# VH and VL mutations against a fibronectin type III domain-containing protein

The target is the fibronectin type III domain-containing protein from Natrinema zhouii, and the binder is an antibody Fv.

Target sequence: MNDNNSEGEFTLHRDGSQIATLDFSETQYTDTGTTADGEKYDYTLERDTGDATASSGVSSAMTELPAPTSLSADAVSTTEVDLSWTATHNNGDTRVEYRESDAGSWTTFSTISRNTEAETVTGLLNGEQYDARVVAQTDHTETEDQ

Starting VH and VL, with residues numbered straight along each chain: VH: QVQLQESGPGLVKPSETLSLTCTVSGGSINIGTYPLGWIRQPPGKGLEWIGSIYFLRRTSYNPSLKSRVTISVDTSKNQFSLKMNSMTAADTAVYYCARYGDNDGGIVSVFGGGYFDYWGQGTLVTVSS VL: QSALTQPPSVSGAPGQRVAISCTGSSANIGVKGRVHWYQQLPRTAPKLLIYGTNKRPSGVPDRFSGSQSGTSASLVITGLQPEDEADYFCQSFDLSLLGDVFGTGTKVTVL

The two are predicted to dock like this:
């Protein structure tokens, strides 16, 4: 924050666009204009005294990325499972993953639209148990079903 | 708190059909999130899984009982049911309804493997001639 | 009839440690099927004690713990209390049956 040793206003900018005007006595601001889940926003303060403009360094914040909820599985055969869930995020897409039970890493089966709430996982090996999950993702973050 | 309560006849004649109903209170039936099952316990003996009902009303039954068991759900009455044909003395047991618990941290076991988080009190069914 | 095998009984004095084994097969515990445990007090319904092999529901004391390895699982009770006298059952999913299987049950006696 730039030093304000006289009267003046601060302007708050999000991604280079002004979103508010603050006086020097204000110490916090809640940005309600950010609606995309799991998105990064860069903020600067500018102080304008009429003669000069000074700018803060960039501070970044990220909105929450709601995870999909209520994941369930219904084995259609010994090699296929129907998954269903509730989609919760308004940005990005959904990754469907599986693994042999308790394996250390996940295999991506598909990446699908954020609005999709079901997927059939195929090609599983007969006689093996698997875990599955669905993961919300954007370019900046990801969350798995809780 | 979710509660389960079995109801039905305590005495059944050999060869007749047992019908039991489990009434859920303190919450709604949602087999998409919480599948439902029936388990029985002969007096002085262990637990035997009878069958379960999952989302889309898909059922899975103990293979030794499958030919004579039907499990169904009536969401408008918040109830689910067990029907077992051709009862014999070997079917004398306490019958429990139970609900599977929620997924473990957003990870599901693909072919089953849930735990039962709520159990009914159980109802004794005696099969006698 | 497939069942998970448990010892019929174990006993211990108050304050002691007891362990209950649950032995399965390559079709259930051996495919890393998670193991659940239930406590059944006399004349009552079973109650969930351990789920997901080693997790305790709210209200279950930390003196109860679970583990699994290979085709077997174990429930351990430390600091045995008189109220722990009950029957204990393990449970897993069996891929060959496509269904749940319970253990044969273990009676814990507190001396």
């Amino acid at each position: 924050m730039n030093d304000n040793n006289s009267e003046g206003e601060f302007t708050l900018h999000r991604d280079g666009s002004q979103i508010a005007t603050l006086d020097f006595s204000e110490t916090q601001y809640t940005d309600t204009g950010t609606t995309a889940d799991g998105e990064k926003y860069d903020y600067t303060l500018e102080r304008d005294t009429g003669d000069a403009t000074a700018s803060s360094g960039v501070s970044s914040a990220m909105t929450e990325l709601p995870a999909p909820t209520s994941l369930s599985a219904d084995a259609v055969s010994t090699t296929e499972v129907d998954l269903s869930w509730t989609a919760t995020h308004n940005n990005g897409d959904t990754r469907v993953e599986y693994r042999e039970s308790d394996a250390g890493s996940w295999t991506t089966f598909s990446t699908i639209s954020r609005n999709t709430e079901a997927e059939t996982v195929t090609g599983l090996l007969n006689g093996e148990q698997y875990d599955a999950r669905v993961v919300a993702q954007t370019d900046h973050t990801e969350t798995e079903d809780q | 708190q979710v509660q389960l309560q079995e109801s039905g006849p305590g005495l059944v004649k050999p060869s007749e059909t047992l019908s039991l109903t489990c009434t859920v209170s303190g919450g709604s039936i949602n087999i998409g999130t919480y599948p439902l099952g029936w388990i029985r316990q002969p007096p002085g003996k262990g637990l035997e899984w009878i069958g379960s009902i999952y989302f889309l009303r898909r059922t899975s039954y103990n293979p030794s009982l499958k030919s004579r068991v039907t499990i169904s759900v009536d969401t408008s009455k918040n109830q689910f049911s067990l029907k077992m044909n051709s009862m014999t003395a070997a079917d004398t047991a306490v019958y429990y309804c139970a609900r599977y618990g929620d997924n473990d941290g957003g990870i599901v076991s693909v072919f089953g493997g849930g735990y039962f988080d709520y159990w009914g009190q159980g109802t004794l069914v005696t099969v006698s001639s | 009839q497939s069942a998970l095998t448990q010892p019929p009984s174990v006993s211990g004095a108050p304050g002691q440690r007891v362990a209950i084994s649950c032995t399965g097969s390559s079709a259930n515990i051996g495919v890393k099927g998670r193991v659940h445990w239930y406590q059944q007090l006399p004349r009552t319904a079973p109650k969930l004690l351990i789920y997901g092999t080693n997790k305790r529901p709210s209200g279950v004391p930390d003196r109860f713990s679970g583990s699994q390895s290979g085709t077997s699982a174990s429930l351990v009770i430390t600091g045995l209390q008189p109220e722990d006298e009950a029957d204990y059952f393990c449970q897993s999913f069996d891929l060959s049956l496509l269904g749940d299987v319970f253990g044969t049950g273990t009676k814990v006696t507190v001396l």

The structures and binding effects described here are all computed estimates, and only experiments could confirm them.

## VH Ser109 to Gly, with VL Arg34 to Lys

VH Ser109, in CDR-H3, made only light contact with target Ala73, Gln129, Tyr130 and Asp131. VL Arg34, in CDR-L1, formed a salt bridge with target Asp102 but also sat near the like-charged Arg99. The mutations trimmed the first side chain to nothing and kept the positive charge of the second.

This mutant is expected to be a weaker binder than the parent, so the starting design stayed in place. The model gave no reliable placement for either new residue. Glycine's extra flexibility may have loosened the CDR-H3 loop, but the lysine could equally be at fault.

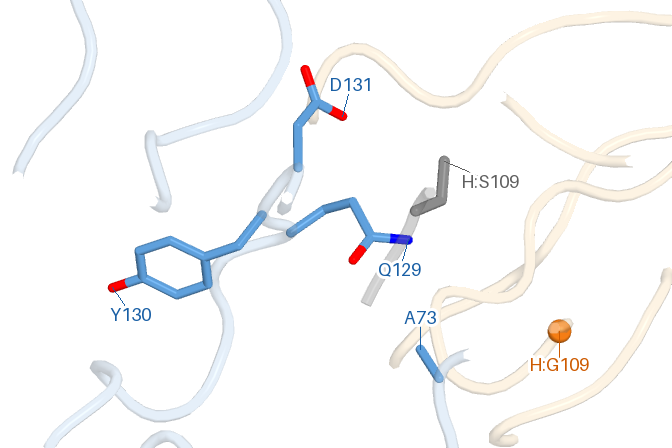
VH Ser109 to Gly, with the old side chain in gray, the new residue in orange and target Ala73, Gln129, Tyr130 and Asp131 in blue, the mutant laid onto the parent's pose. Throughout, dashed lines are the polar contacts of just the one model drawn; the discussion ignores those that don't recur across predictions.

## VH Asn103 to Val, with VH Gly106 to Ala

Both residues are in CDR-H3. The Asn103 side chain hydrogen-bonded to the backbone of target Leu71. Gly106 brushed against Leu71, Ala132, Arg133, Asp145 and Gln146.

The prediction was again a weaker binder, and the parent did not change. Neither new residue was placed with confidence. Valine's side chain cannot hydrogen-bond, so the loss of the Leu71 contact is a plausible cause, though the added methyl at 106 may also have mattered.

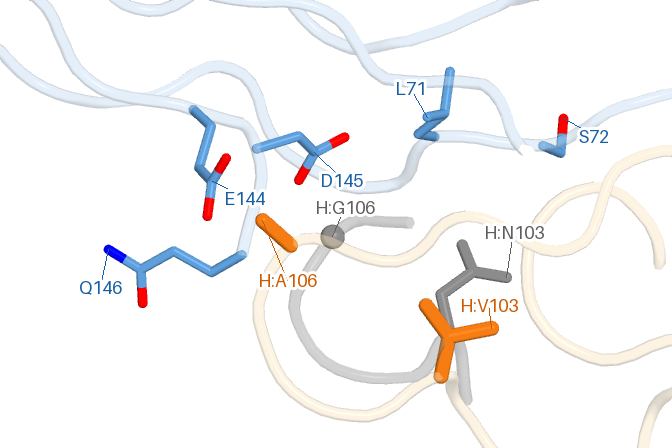
VH Asn103 to Val and Gly106 to Ala, laid onto the parent's pose, with target Leu71, Ser72, Glu144, Asp145 and Gln146.

## VH Val108 to Gly, with VH Gly112 to Asp

Val108, in the middle of CDR-H3, packed against target Leu71, Ala73 and Ala132 and shared a backbone-to-backbone hydrogen bond with Ala132. Gly112, further along the loop, used its backbone to hydrogen-bond to Gln129.

Here too the mutant is expected to be a weaker binder than the parent, which was kept. The new contacts could not be read reliably. Glycine has no side chain to cover those nonpolar target residues, which probably hurt, but the new charge at 112 cannot be ruled out.

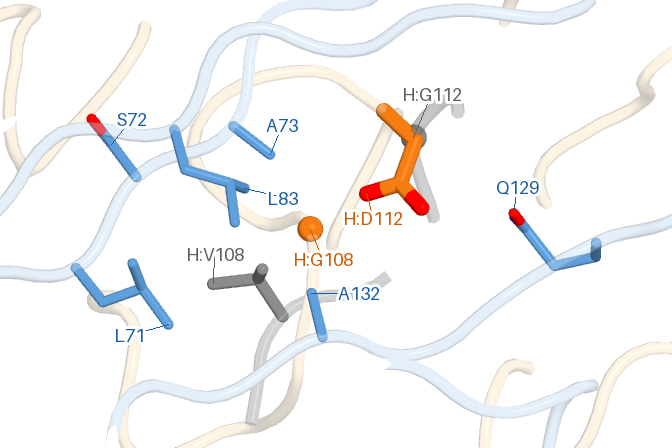
VH Val108 to Gly and Gly112 to Asp, laid onto the parent's pose, with target Leu71, Ser72, Ala73, Leu83, Gln129 and Ala132.

## VH Val110 to Leu, with VH Gly114 to Arg

Val110, in CDR-H3, packed on target Val81, Tyr130 and Asp131 and paired backbone-to-backbone with Tyr130. Gly114, near the end of the same loop, had no lasting contact with the target.

This mutant is expected to be a much stronger binder, and both mutations were carried into the new parent. Leu110 kept the backbone pairing and packed on Val81, Leu83, Leu124, Tyr130 and Ala132, while Arg114 formed a salt bridge with Asp74. VH Arg58 lost its own salt bridge with Asp74. A larger nonpolar side chain and a well-matched charge both look helpful, but the two were never separated.

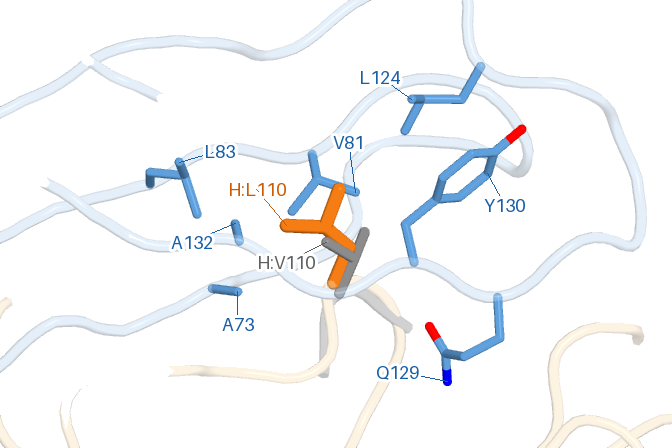
VH Val110 to Leu, with target Ala73, Val81, Leu83, Leu124, Gln129, Tyr130 and Ala132.

## VH Gly32 to Asp, with VH Gly106 to Ser

In the new parent, Gly32 of CDR-H1 made a backbone hydrogen bond to target Ser84. Gly106 of CDR-H3 now had a backbone-to-backbone hydrogen bond with Asp145.

The mutant is expected to be a much weaker binder, so the parent stood. Neither replacement had a dependable position. One mutation added a negative charge and the other a side chain where there had been none; either may be poorly tolerated.

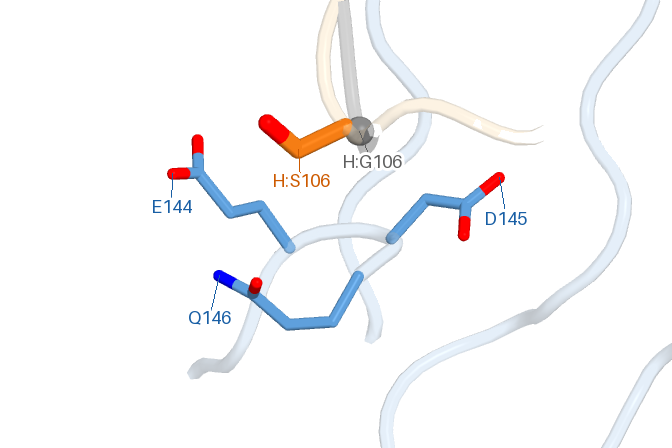
VH Gly106 to Ser, with target Glu144, Asp145 and Gln146.

## VH Phe111 to Thr, with VL Gly33 to Asn

Phe111, in CDR-H3, packed on target Ala75, Thr78, Val81, Leu124, Gln129 and Tyr130, and its backbone hydrogen-bonded to Gln129. VL Gly33, in CDR-L1, had no steady target contact.

Predicted binding was much weaker than the parent's, and neither mutation was kept. The mutant's contacts were too uncertain to describe. Threonine is smaller and more polar than phenylalanine, so it likely gave up much of that broad packing.

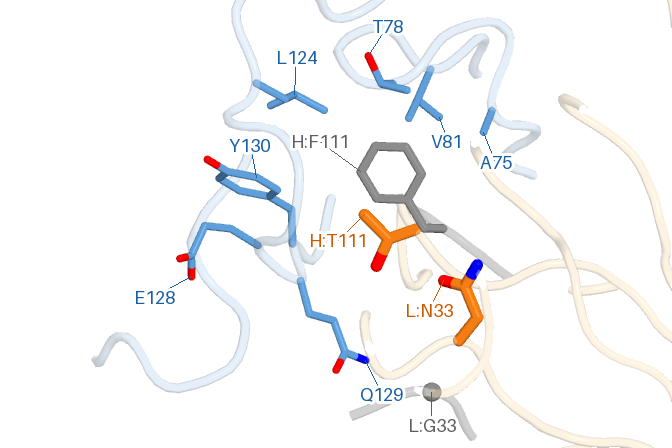
VH Phe111 to Thr and VL Gly33 to Asn, with target Ala75, Thr78, Val81, Leu124, Glu128, Gln129 and Tyr130.

## VH Pro35 to Gly, with VH Phe111 to Lys

Pro35, at the end of CDR-H1, only grazed target Asp74. Phe111 was the same widely packed aromatic residue as before, now exchanged for a long, charged one.

This is also expected to be a much weaker binder, and the parent was retained. This time the new contacts were clear: the Lys111 side chain hydrogen-bonded to the backbones of Thr78, Leu125 and Glu128, and its own backbone kept the bond to Gln129. Those polar contacts apparently did not make up for the lost aromatic packing, although Pro35 to Gly may have contributed.

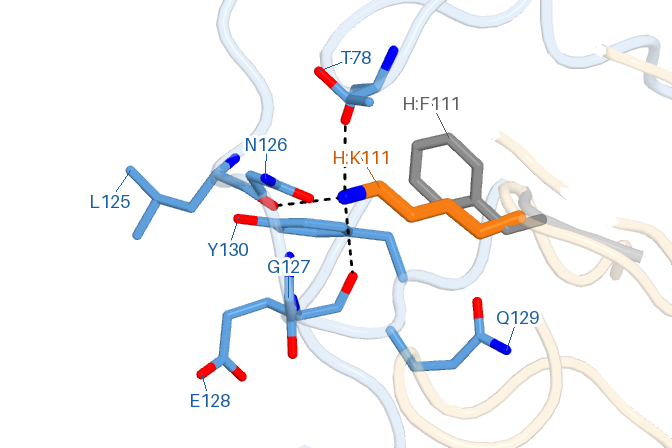
VH Phe111 to Lys, with target Thr78, Leu125, Asn126, Gly127, Glu128, Gln129 and Tyr130.

## VH Ser109 to Ile, with VL Gly33 to Tyr

VH Ser109 still touched target Ala73, Gln129, Tyr130 and Asp131 only lightly, and VL Gly33 still had no steady contact. Both mutations added considerable bulk.

The mutant is expected to be a much weaker binder, leaving the parent as it was. Neither bulky residue was placed reliably. Crowding is a reasonable suspicion, but the contacts do not show which residue would cause it.

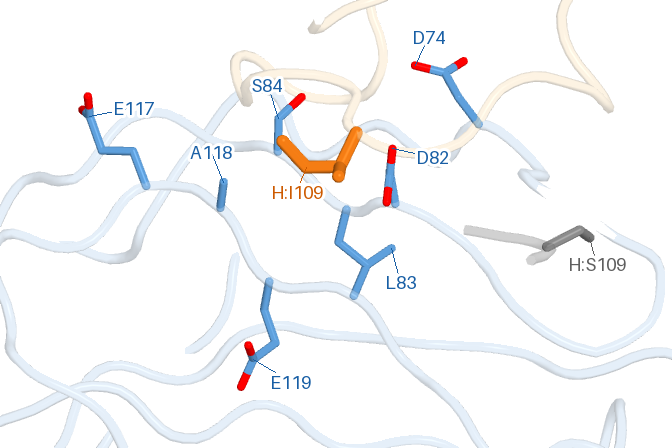
VH Ser109 to Ile, laid onto the parent's pose, with target Asp74, Asp82, Leu83, Ser84, Glu117, Ala118 and Glu119.

## VH Leu110 to Gly, with VH Phe111 to Tyr

These neighbors form the nonpolar center of CDR-H3. Leu110 packed on target Val81, Leu83, Leu124, Tyr130 and Ala132, and Phe111 covered the group from Ala75 to Tyr130 described above.

Predicted binding fell far below the parent's, and both mutations were dropped. No trustworthy new contacts emerged. Losing the leucine side chain is the simplest explanation. Tyrosine keeps the aromatic ring but adds a polar hydroxyl, and its share of the effect is unknown.

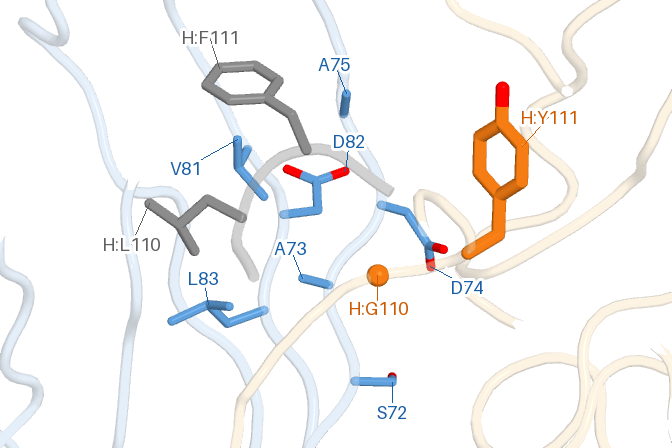
VH Leu110 to Gly and Phe111 to Tyr, laid onto the parent's pose, with target Ser72, Ala73, Asp74, Ala75, Val81, Asp82 and Leu83.

## VH Gly106 to Tyr, with VH Val108 to Leu

Gly106 paired backbone-to-backbone with target Asp145. Val108 packed on Leu71 and Ala132 and paired with the backbone of Ala132.

The mutant is expected to be a much weaker binder than the parent, which remained in use. Neither new side chain had a confident position. Both are larger than the ones they replaced, so limited space is a plausible reason.

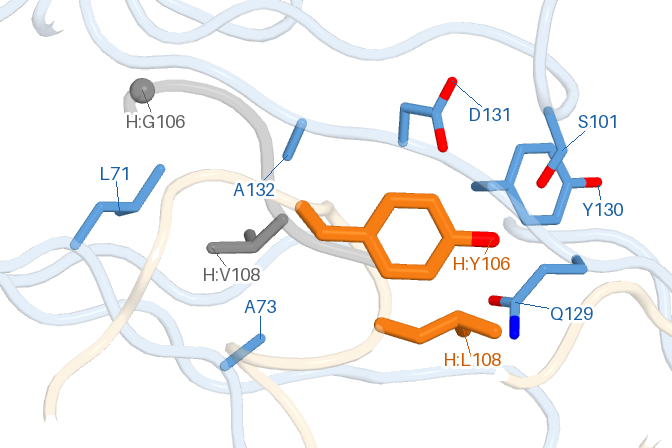
VH Gly106 to Tyr and Val108 to Leu, laid onto the parent's pose, with target Leu71, Ala73, Ser101, Gln129, Tyr130, Asp131 and Ala132.

## VH Gly106 to Ala, with VH Leu110 to Ile

This pair tested the smallest possible side chain at 106, where glycine's backbone bonded to target Asp145, and a leucine isomer at 110, amid Val81, Leu83, Leu124, Tyr130 and Ala132.

Even these modest changes are expected to give a much weaker binder, and the parent was unchanged. The new contacts were not resolved. Isoleucine is as nonpolar as leucine, so any fault at 110 would more likely lie in its shape; the contacts do not settle the matter.

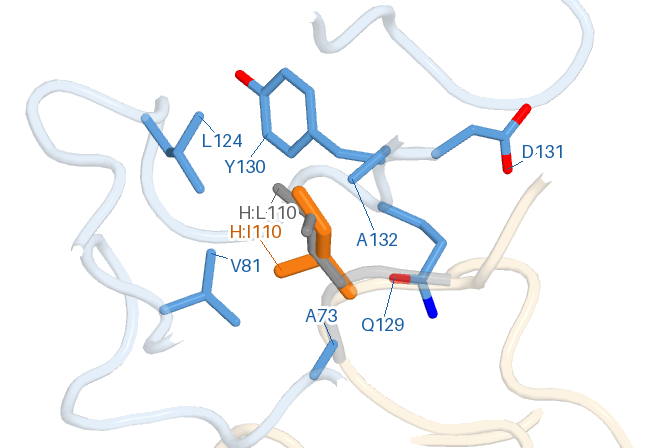
VH Leu110 to Ile, with target Ala73, Val81, Leu124, Gln129, Tyr130, Asp131 and Ala132.

## VH Tyr54 to Met, with VH Leu110 to Arg

Tyr54, in CDR-H2, packed on target Asp74. Leu110 held its mostly nonpolar site in CDR-H3.

This mutant is expected to be a much weaker binder, so neither mutation went forward. Neither residue was modelled with confidence. A positive charge is a poor match for the nonpolar surroundings of 110, which may account for much of the loss.

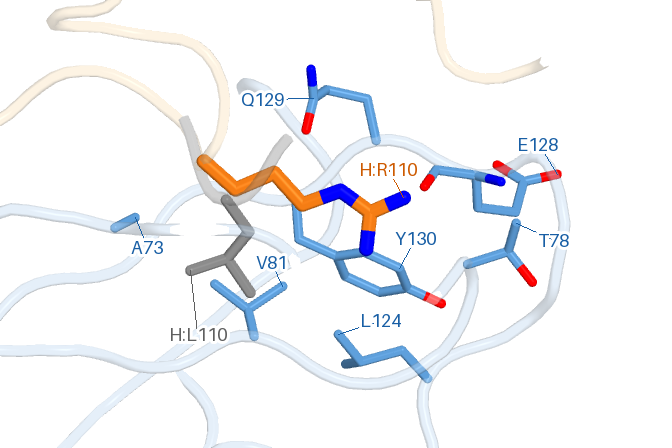
VH Leu110 to Arg, laid onto the parent's pose, with target Ala73, Thr78, Val81, Leu124, Glu128, Gln129 and Tyr130.

## VH Asn103 to Tyr, with VL Lys32 to Gly

In this parent, VH Asn103 made only slight contact with target Leu71. VL Lys32, in CDR-L1, packed on Ser101, hydrogen-bonded to its backbone and formed a salt bridge with Asp102.

The mutant is expected to be a stronger binder, and both mutations joined the parent. Tyr103 packed on Ser72, and its side chain hydrogen-bonded to the backbone of Ala73. VL Gly32 barely met Gln129. Tyrosine's size and polar hydroxyl probably helped, apparently outweighing the lost lysine contacts, though the pair was not tested separately.

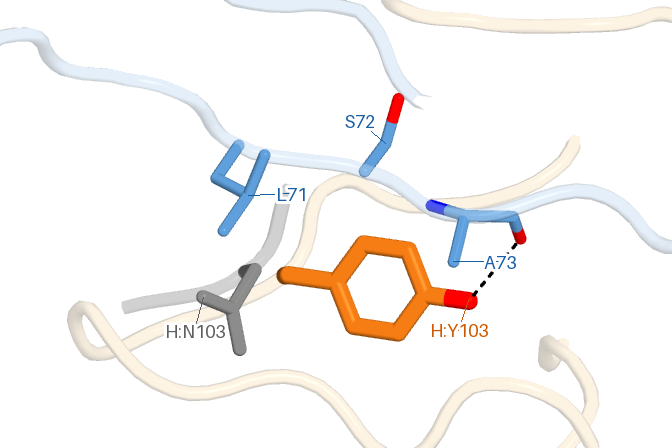
VH Asn103 to Tyr, with target Leu71, Ser72 and Ala73.

## VH Gly32 to Ala, with VH Ile107 to Phe

Gly32 offered its backbone hydrogen bond to target Ser84. Ile107, in CDR-H3, packed on Trp106 and Asp131.

The prediction was a much weaker binder, and the parent was kept. Phe107 still packed on Trp106 and Asp131, but Ala32 only skimmed Ser70 and Ser72. VH Arg58 also lost its contacts with Ala75 and Val76. The missing Ser84 bond may be part of the cause, but the contacts do not fully explain so large a drop.

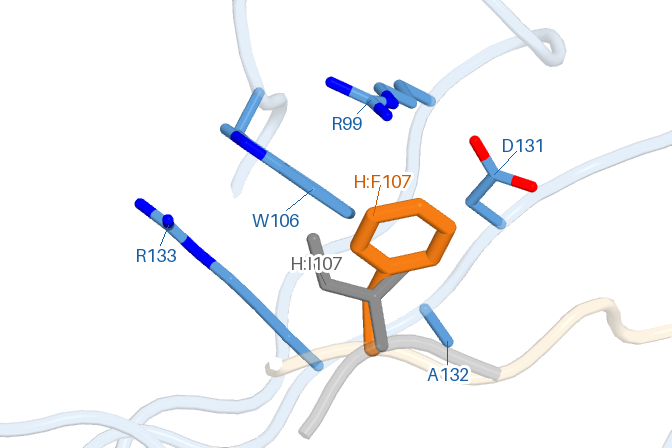
VH Ile107 to Phe, with target Arg99, Trp106, Asp131, Ala132 and Arg133.

## VH Gly105 to Tyr, with VH Ser109 to Val

Gly105, in CDR-H3, lightly touched target Asp145 and Gln146. Ser109 remained in slight contact with Ala73, Gln129, Tyr130 and Asp131.

This mutant is expected to be a much weaker binder, and the parent stayed. Its new contacts were unclear. Replacing small residues with larger ones may have disturbed the loop, but neither mutation can be singled out.

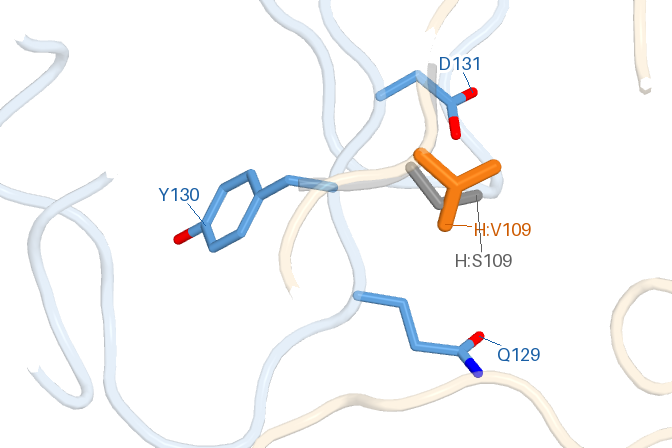
VH Ser109 to Val, with target Gln129, Tyr130 and Asp131.

## VH Gly32 to Lys, with VL Leu95 to Arg

VH Gly32 still made its backbone bond to target Ser84. VL Leu95, in CDR-L3, packed on Thr78.

The mutant is expected to be a stronger binder, and both mutations entered the parent. Lys32 packed on Ser84 and Trp85, hydrogen-bonded to the backbone of Trp85 and formed a salt bridge with Glu117. VL Arg95 kept packing on Thr78 and hydrogen-bonded to the backbones of Thr78, Leu125 and Glu128. Long, positively charged side chains seem to suit both places, though their shares are unknown.

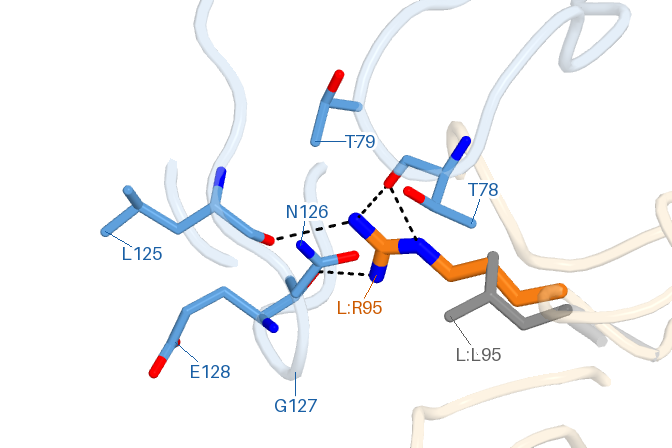
VL Leu95 to Arg, with target Thr78, Thr79, Leu125, Asn126, Gly127 and Glu128.

## VH Thr33 to Pro, with VL Arg95 to Leu

VH Thr33, in CDR-H1, lightly touched target Ser70. The second mutation returned VL Arg95, with its hydrogen bonds to three target backbones, to the original leucine.

This is expected to be a weaker binder than the parent, so Thr33 and Arg95 were kept. Leu95 only grazed Thr78 and Gly127, and Pro33 had no steady contact. Leucine's side chain cannot replace arginine's hydrogen bonds, a likely reason for the loss, although the proline may have added to it.

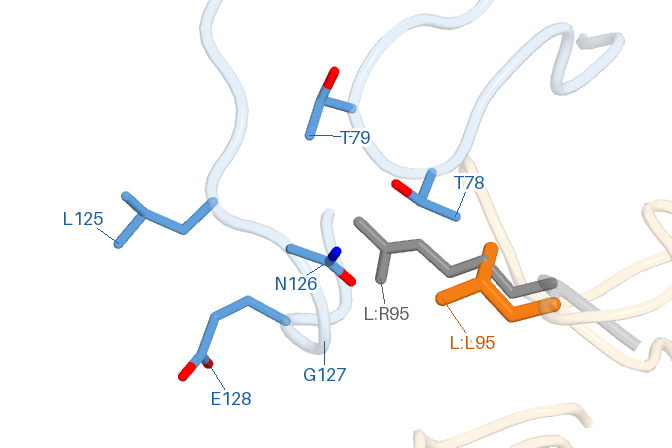
VL Arg95 to Leu, with target Thr78, Thr79, Leu125, Asn126, Gly127 and Glu128.

## The final design

The best design overall was the mutant that introduced VH Lys32 and VL Arg95. It also carries VH Tyr103, Leu110 and Arg114 and VL Gly32, and is expected to be a much stronger binder than the starting Fv.

Final VH and VL: VH: QVQLQESGPGLVKPSETLSLTCTVSGGSINIKTYPLGWIRQPPGKGLEWIGSIYFLRRTSYNPSLKSRVTISVDTSKNQFSLKMNSMTAADTAVYYCARYGDYDGGIVSLFGGRYFDYWGQGTLVTVSS VL: QSALTQPPSVSGAPGQRVAISCTGSSANIGVGGRVHWYQQLPRTAPKLLIYGTNKRPSGVPDRFSGSQSGTSASLVITGLQPEDEADYFCQSFDRSLLGDVFGTGTKVTVL

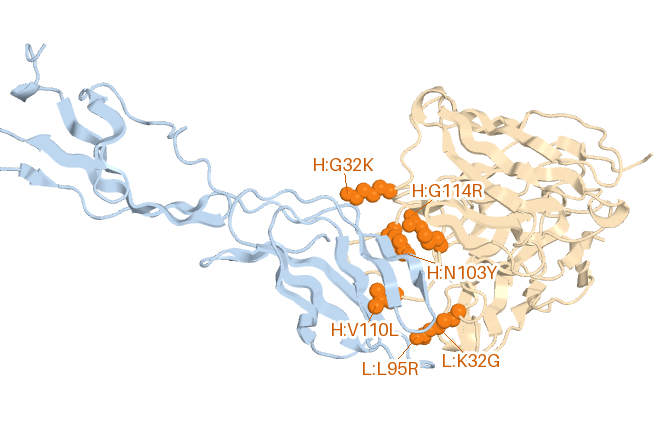
The whole final complex, with the target in pale blue, the binder in pale orange and the side chains that differ from the start shown as orange spheres.

## What this target wants from a binder

The predictions favor a nonpolar CDR-H3 center. VH Leu110 and Phe111 cover target Val81, Leu124, Tyr130 and their neighbors. Gly, Ile and Arg at 110, and Thr, Lys and Tyr at 111, all appeared in weaker mutants. Val108 also looks worth keeping, since Gly and Leu there fared no better. Because these mutations came in pairs, the evidence for each is suggestive rather than clean.

Around that center, small residues are the safer choice. Ala, Ser and Tyr at VH 106, and Gly, Ile and Val at VH 109, were all in losing mutants, so Gly106 and Ser109 are best left alone.

At the edges, polar and positively charged side chains are favored where they find partners: VH Tyr103 at Ser72 and Ala73, VH Lys32 at Trp85 and Glu117, VH Arg114 at Asp74, and VL Arg95 at the backbones of Thr78, Leu125 and Glu128. At VH 32, Asp and Ala both came with much weaker predictions. Charge alone is not enough, however: Arg at 110 and Lys at 111 did badly in the nonpolar center, and VL Lys32 was given up in a mutant predicted to bind more strongly.